# Side-chain replacements in a nanobody against an archaeal molybdopterin synthase

The target was a putative molybdopterin synthase from Archaea, or possibly one domain of it. The modelled binding site spanned a helix and the neighbouring strands and loops.

Target sequence: MVKRARNIEAGAIVTFLGTVRDDGNGIEGMELEAFREAALPELESIEDDAISRFGLLSVQIIHRIGSLAVGDNIVAIVCSAAHRDEAFQGCRYIIEELKAKAPIWKKEIAKNGERWVEQKNLGGQT

Starting nanobody: EVQLVESGGGLVQPGGSLTLSCAASGSNISGYTMAWYRQAPGKKRELVAGIGILGSLIYMDSVKGRFTISRDNAKNSVYLQMNSLRAEDTAVYYCAADDGDGSTLDDGNTYWGQGTLVTVSS

The two are predicted to dock like this:
Amino acid sequence: MVKRARNIEAGAIVTFLGTVRDDGNGIEGMELEAFREAALPELESIEDDAISRFGLLSVQIIHRIGSLAVGDNIVAIVCSAAHRDEAFQGCRYIIEELKAKAPIWKKEIAKNGERWVEQKNLGGQT
Amino acid sequence: EVQLVESGGGLVQPGGSLTLSCAASGSNISGYTMAWYRQAPGKKRELVAGIGILGSLIYMDSVKGRFTISRDNAKNSVYLQMNSLRAEDTAVYYCAADDGDGSTLDDGNTYWGQGTLVTVSS
Repeated sequence: MVKRARNIEAGAIVTFLGTVRDDGNGIEGMELEAFREAALPELESIEDDAISRFGLLSVQIIHRIGSLAVGDNIVAIVCSAAHRDEAFQGCRYIIEELKAKAPIWKKEIAKNGERWVEQKNLGGQT
Repeated sequence: EVQLVESGGGLVQPGGSLTLSCAASGSNISGYTMAWYRQAPGKKRELVAGIGILGSLIYMDSVKGRFTISRDNAKNSVYLQMNSLRAEDTAVYYCAADDGDGSTLDDGNTYWGQGTLVTVSS
């Protein structure tokens, strides 16, 4: 991802990695589910919006689904821009928009059984 | 690999009810995230309701409390119970299956039925 974001016009590349964290409650992993036909257009829209707002040279988003263990990567975001301020702002914008809009939800798996986390709502909200 | 056939659409009056069915063949749906989408004329296709492999549920806000998605793995089928129907629910309804083998969003397949028309009109 970082290699593909390189461009002689880019003065900055910002990478964000979201991971499965140990929250101290006995979490061993999580399950991620998405509805691909709703999720992929939303990711593309977020990418295009970020490029337009911040003048990014490139954006790449890879979001995992399925079974993940503590410490596994959930999402990778790579932004390039001419200058560092745009790259940071663009990456931050993408992170916040993914959390608010992407139809992806998770269930946490604990040592003593399953523990469910509140699902993200898709319901036409911003 | 999975083939989906929707049924149960038709003409119904406002306030009425319909049950849509989606019969799957070729593969067992227990390994798939299942959903109902709809598309009205001149509108883009939208997710109506989804039911995950692990039993997670999602509904669009305008159908919460009126629609219920369910799956019956023994019958290899998915259902959408639609109650308190409104004119705005008029659309072609599609059953969709996403396989659970992909590790990322763009690393899997979505399979579609042909659709079943629901018309809500007095």

All structures and outcomes were computed, and none came from an assay. Each mutant was built on and compared with the baseline, the best design up to that point.

## I58W and T110K

Binder Ile58 in CDR2 lay against target Phe35, Trp105 and Leu122, and Thr110 in CDR3 touched target Glu37. Compared with the baseline, the I58W/T110K mutant was judged equivalent in predicted binding. Lys110 formed a salt bridge with Glu37, while Trp58 kept Phe35 but exchanged its other partners for target Ala38. Gains and losses may have cancelled.

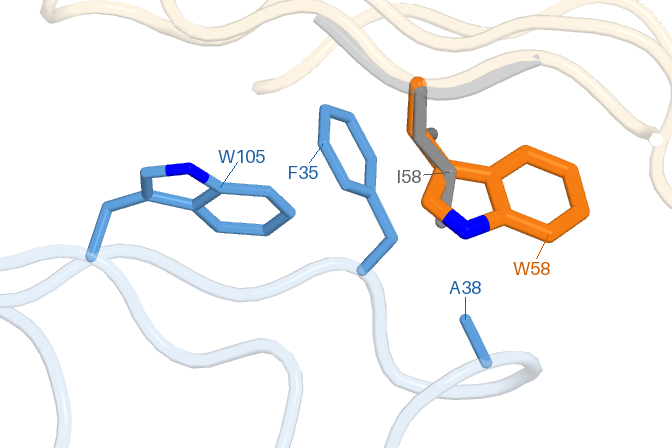
I58W near target Phe35, Ala38 and Trp105 (blue), with the old side chain gray, the new one orange and the old binder laid onto the new pose. These views use one predicted model apiece and draw its polar contacts as dashes; some don't hold up in repeat predictions, and the text doesn't count them.

## S56N and S103N

Binder Ser56 hydrogen-bonded to target Glu33 and touched Trp105, while binder Ser103 paired backbones with target Ile65. The S56N/S103N change was predicted to be neutral for binding. Asn56 lost the Glu33 bond, and Asn103 added a backbone hydrogen bond to target Arg64, possibly an even exchange.

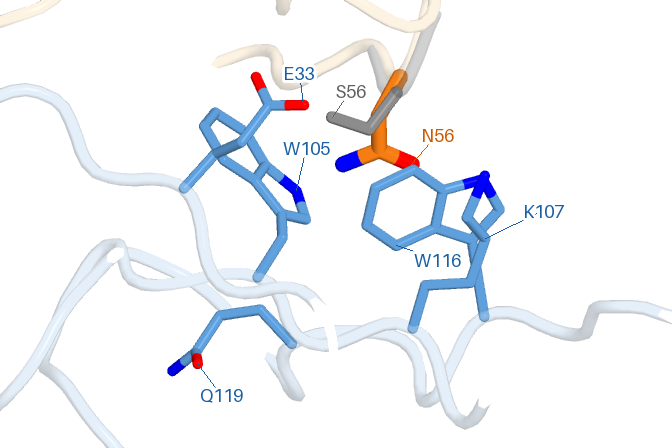
S56N with target Glu33, Trp105, Lys107, Trp116 and Gln119.

## D98T and T104L

Binder Asp98 formed a salt bridge with target Arg36 and hydrogen-bonded to its backbone, while Thr104 rested on target Ile62 and Arg64. Predicted binding after D98T/T104L was weaker. The mutant could not be placed reliably, leaving its contacts unknown. Removing the charge opposite Arg36 was a plausible cause, but neither replacement was tested alone.

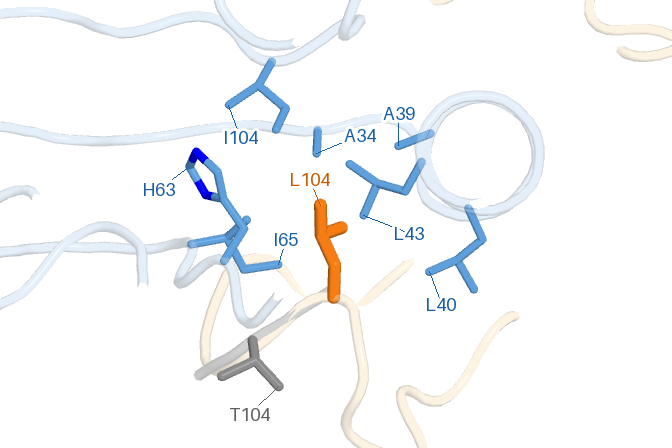
T104L with target residues including Ala39, Leu40, His63 and Ile65.

## L54Y and S56R

Binder Leu54 touched target Lys107, binder Ser56 touched target Trp105, and both hydrogen-bonded to target Glu33, Leu54 through its backbone. The computed effect of L54Y/S56R on binding was neutral. Tyr54 hydrogen-bonded to target Glu31, and both new side chains reached target Trp116. Losing the Glu33 bonds may have offset these additions.

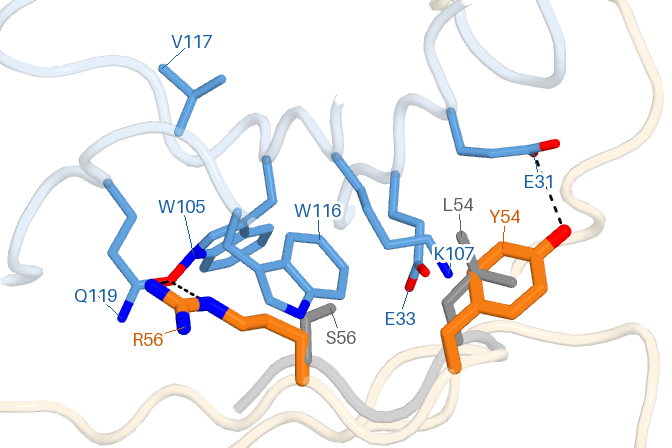
L54Y and S56R with target residues including Glu31, Glu33, Trp105 and Trp116.

## G108E and T110H

Binder Gly108 grazed target Arg36, and Thr110 lay against target Glu37. Set against the baseline, the G108E/T110H mutant was predicted to bind worse. No dependable pose emerged, so contacts could not explain the result.

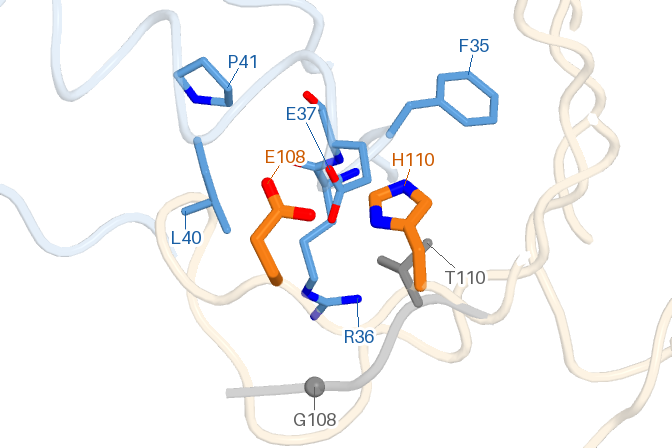
G108E and T110H laid onto the earlier design's pose, near target Phe35, Arg36, Glu37, Leu40 and Pro41.

## T33L and D98E

Binder Thr33 in CDR1 touched target Phe35, and binder Asp98 held its salt bridge with target Arg36. The T33L/D98E change helped predicted binding, and this mutant succeeded the starting nanobody as the baseline. Leu33 covered both Glu33 and Phe35 of the target. Glu98 gave up the salt bridge but lay against target Phe35 and Glu37 and hydrogen-bonded to the backbone of Arg36 and Glu37. Longer side chains probably fitted this stretch more closely, although their contributions could not be separated.

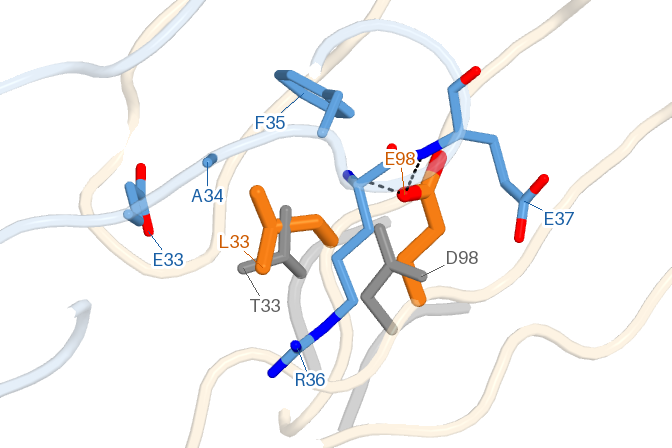
T33L and D98E with target Glu33, Ala34, Phe35, Arg36 and Glu37.

## D99W and L105Q

Binder Asp99 and Leu105 each made a backbone hydrogen bond to target Arg36. Leu105 also sat among target Ala39, Leu40, Leu43 and Ile65 and paired backbones with His63. Modelled binding after D99W/L105Q was weaker. Trp99 only brushed Arg36, and Gln105 left the pocket for target Ile62. A polar amide was probably ill suited to that largely hydrophobic hollow, though Trp99 may have contributed.

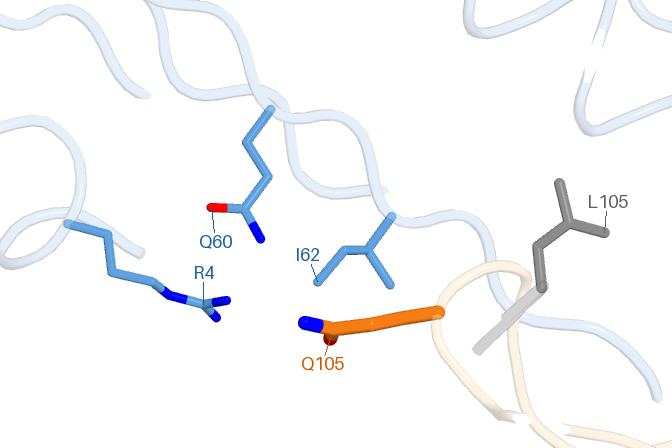
L105Q near target Arg4, Gln60 and Ile62, with the old binder laid onto the new pose.

## G50Y and S103I

Binder Gly50 had marginal contact with target Phe35, as did Ser103 with target Arg64 and Ile65. The predicted effect of G50Y/S103I on binding was a large reduction. Tyr50 reached target Glu33 and Phe35, and Ile103 engaged Arg64 and Ile65, but binder Leu47 and Ile58 both lost Phe35. The added ring may have crowded the space that received Phe35, outweighing the new contacts.

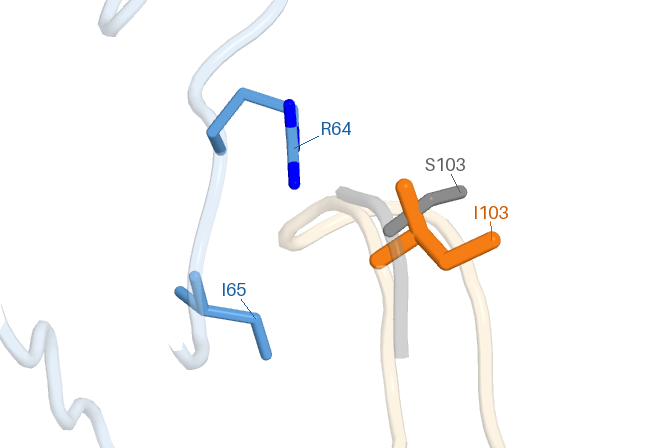
S103I with target Arg64 and Ile65.

## L33Y and L105F

Binder Leu33 covered target Glu33 and Phe35, and Leu105 filled the pocket beside the target helix. The L33Y/L105F mutant was judged worse than the baseline in predicted binding. Tyr33 lost Glu33, whereas Phe105 stayed in the pocket, kept its backbone bonds and also reached target Ala34 and Ile104. Either ring may have been too bulky, but the contacts did not settle the cause.

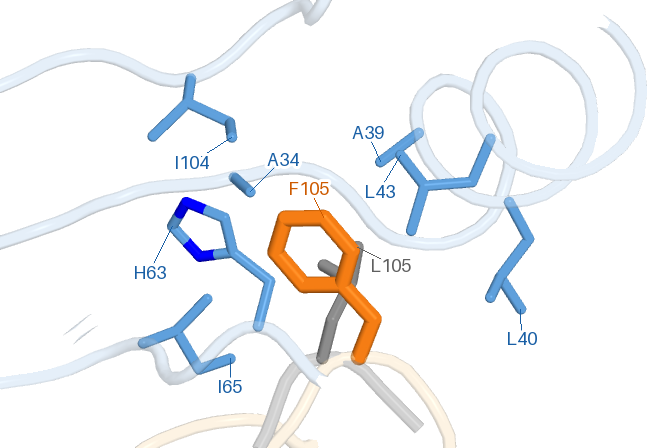
L105F with target Ala34, Ala39, Leu40, Leu43, His63, Ile65 and Ile104.

## S56T and L105P

Binder Ser56 touched target Trp105, while the backbone of binder Leu105 bonded to target Arg36 and His63. The S56T/L105P change severely hurt predicted binding. Thr56 gained a hydrogen bond to Trp105, but Pro105 kept no stable contact. Proline was the likelier cause, since it lacks a backbone amide hydrogen and restricts loop shape.

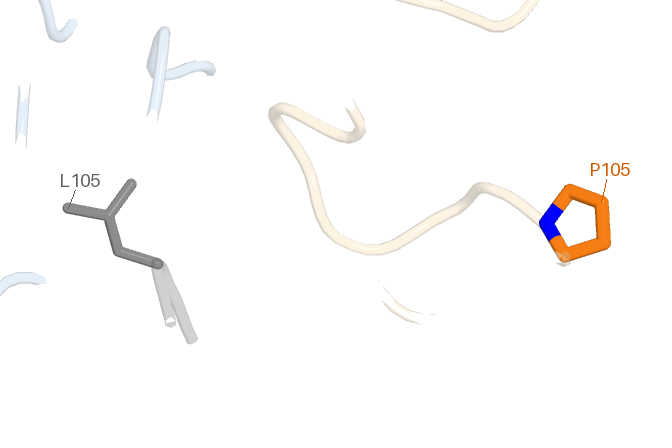
L105P with the old binder laid onto the new pose and no target residue near enough to draw.

## I51W and S56R

Binder Ile51 skimmed target Phe35, and Ser56 rested on target Trp105. Computed binding after I51W/S56R was stronger, and both replacements entered the baseline. Trp51 still hardly met the target, while Arg56 kept Trp105 and, along with binder Leu54, gained target Trp116. Arginine can lie favorably against aromatic rings, but S56R had been neutral alongside L54Y, so an indirect contribution from Trp51 remained possible.

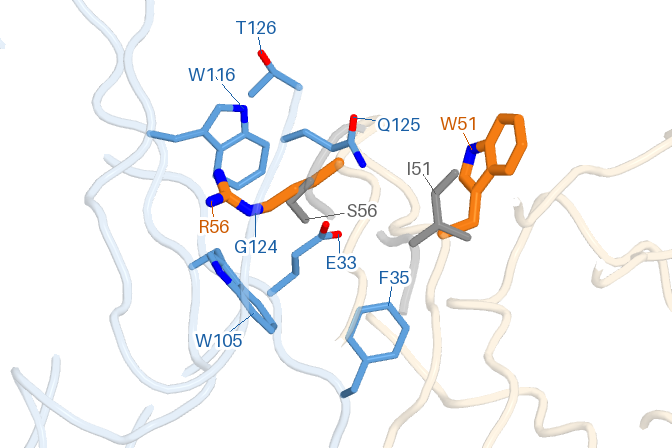
I51W and S56R with target residues including Glu33, Phe35, Trp105 and Trp116.

## Y59P and L105G

Binder Tyr59 lightly touched target Leu122 and Gly123, and binder Leu105 occupied its pocket. Relative to the baseline, the effect of Y59P/L105G was a reduction in predicted binding. The nanobody shifted, bringing Pro59 against target Trp105, and Gly105 had no persistent partner. Emptying the pocket probably loosened CDR3, although proline may also have distorted CDR2.

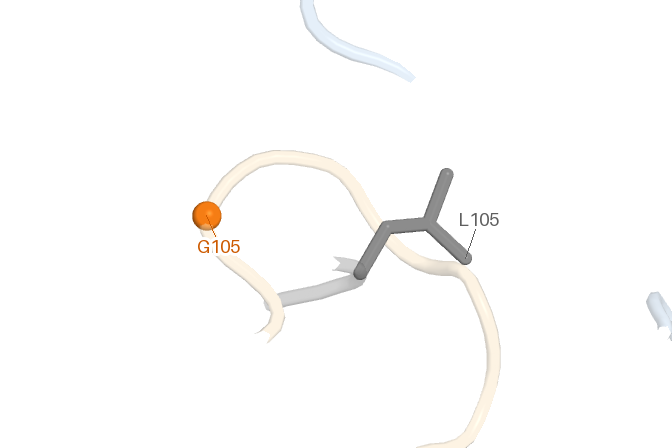
L105G with the old binder superposed on the new pose and no target residue within drawing range.

## L33W and G100F

Binder Leu33 lay on target Glu33 and Phe35, and Gly100 just reached target Ile65. When the L33W/G100F mutant was assessed, its predicted binding was worse. Trp33 added target Ala34 and Phe100 settled against Ile65, but binder Leu54 lost its bond to Glu33 and binder Leu105 lost target Leu43. The large rings may have displaced contacts elsewhere.

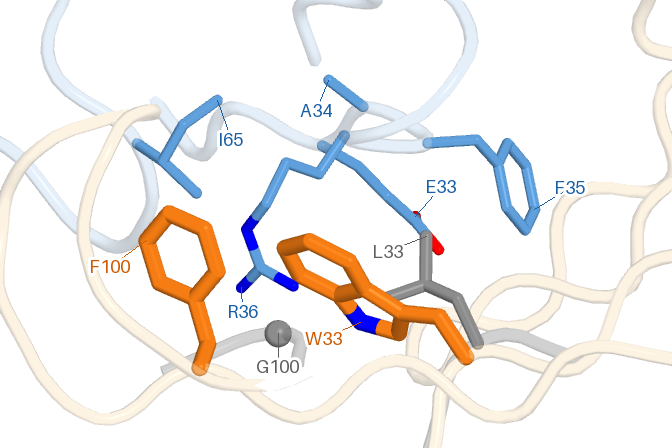
L33W and G100F with target Glu33, Ala34, Phe35, Arg36 and Ile65.

## R56T and S103N

Binder Arg56 spanned target Trp105 and Trp116, while Ser103 grazed target Arg64 and Ile65. The R56T/S103N change was neutral for modelled binding and was not retained. Thr56 traded Trp116 for a hydrogen bond to target Glu33, and Asn103 made backbone bonds to Arg64 and Ile65. This suggested that arginine was not essential at position 56.

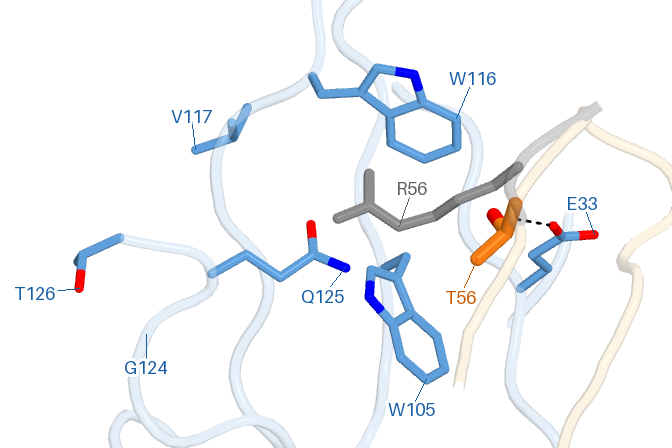
R56T with target residues including Glu33, Trp105 and Trp116.

## L54F and S103T

Binder Leu54 touched target Glu33 and Trp116, with a backbone bond to the former, and Ser103 only skirted target Arg64 and Ile65. Predicted binding after L54F/S103T was stronger, and both replacements were kept. Phe54 preserved that bond and lay across target Glu31, Glu33 and Gly66. Thr103 rested on Ile65 and paired backbones with it, while binder Gly100 and Asp101 gained bonds to the backbone of target Gly66 and Ser67, respectively. Together, the replacements may have seated CDR3 more closely along this segment, outweighing contacts lost at target Trp116 and Glu37.

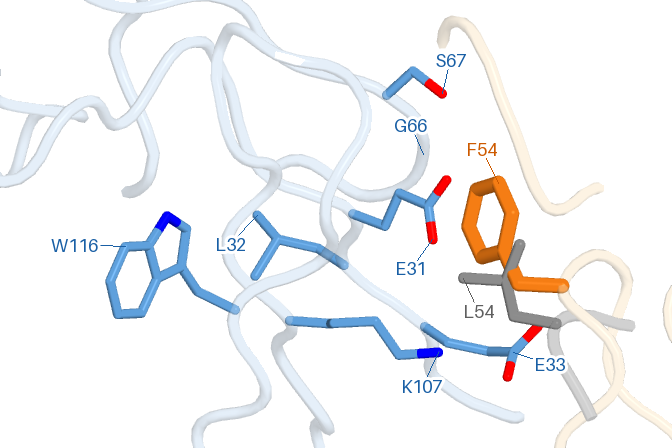
L54F with target residues including Glu31, Glu33, Gly66 and Trp116.

## T33L, I51W, L54F, S56R, D98E and S103T combined

The best design overall: EVQLVESGGGLVQPGGSLTLSCAASGSNISGYLMAWYRQAPGKKRELVAGWGIFGRLIYMDSVKGRFTISRDNAKNSVYLQMNSLRAEDTAVYYCAAEDGDGTTLDDGNTYWGQGTLVTVSS

It was predicted to bind far better than the starting nanobody, and its interface was modelled with moderate confidence.

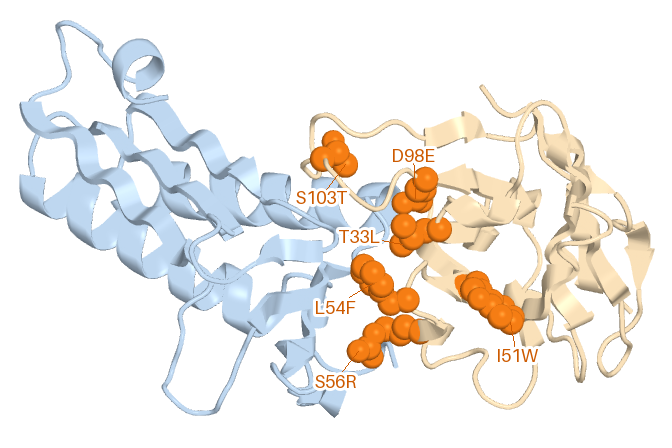
The whole complex, with the target pale blue, the binder pale orange and side chains that differ from the start as orange spheres.

The predictions favored a binder that surrounded target Phe35 and filled the pocket lined by target Ala39, Leu40, His63 and Ile65. Binder Leu33, Ala35, Leu47 and Ile58 supplied small or aliphatic side chains around Phe35, with Glu98 reaching the adjacent backbone. Binder Leu105 suited the pocket, combining hydrophobic contact with backbone hydrogen bonds. Binder Tyr37, Thr110 and Trp112 covered target Glu37.

Aromatic Phe54 together with compact Thr103 was favored on the binder, accompanied by CDR3 hydrogen bonds along the target backbone from Ile65 to Ser67. Trp51 and Arg56 were likewise favored as a pair, although position 56 tolerated several polar side chains.

The predictions disfavored mutants with glutamine, phenylalanine, proline or glycine at binder position 105, or aromatic rings at positions 33, 50, 99 or 100, as well as D98T/T104L and G108E/T110H. Because replacements came in pairs, preferences at single positions remained inferences. Added bulk was best avoided where it cost existing contacts around target Phe35 or in the pocket.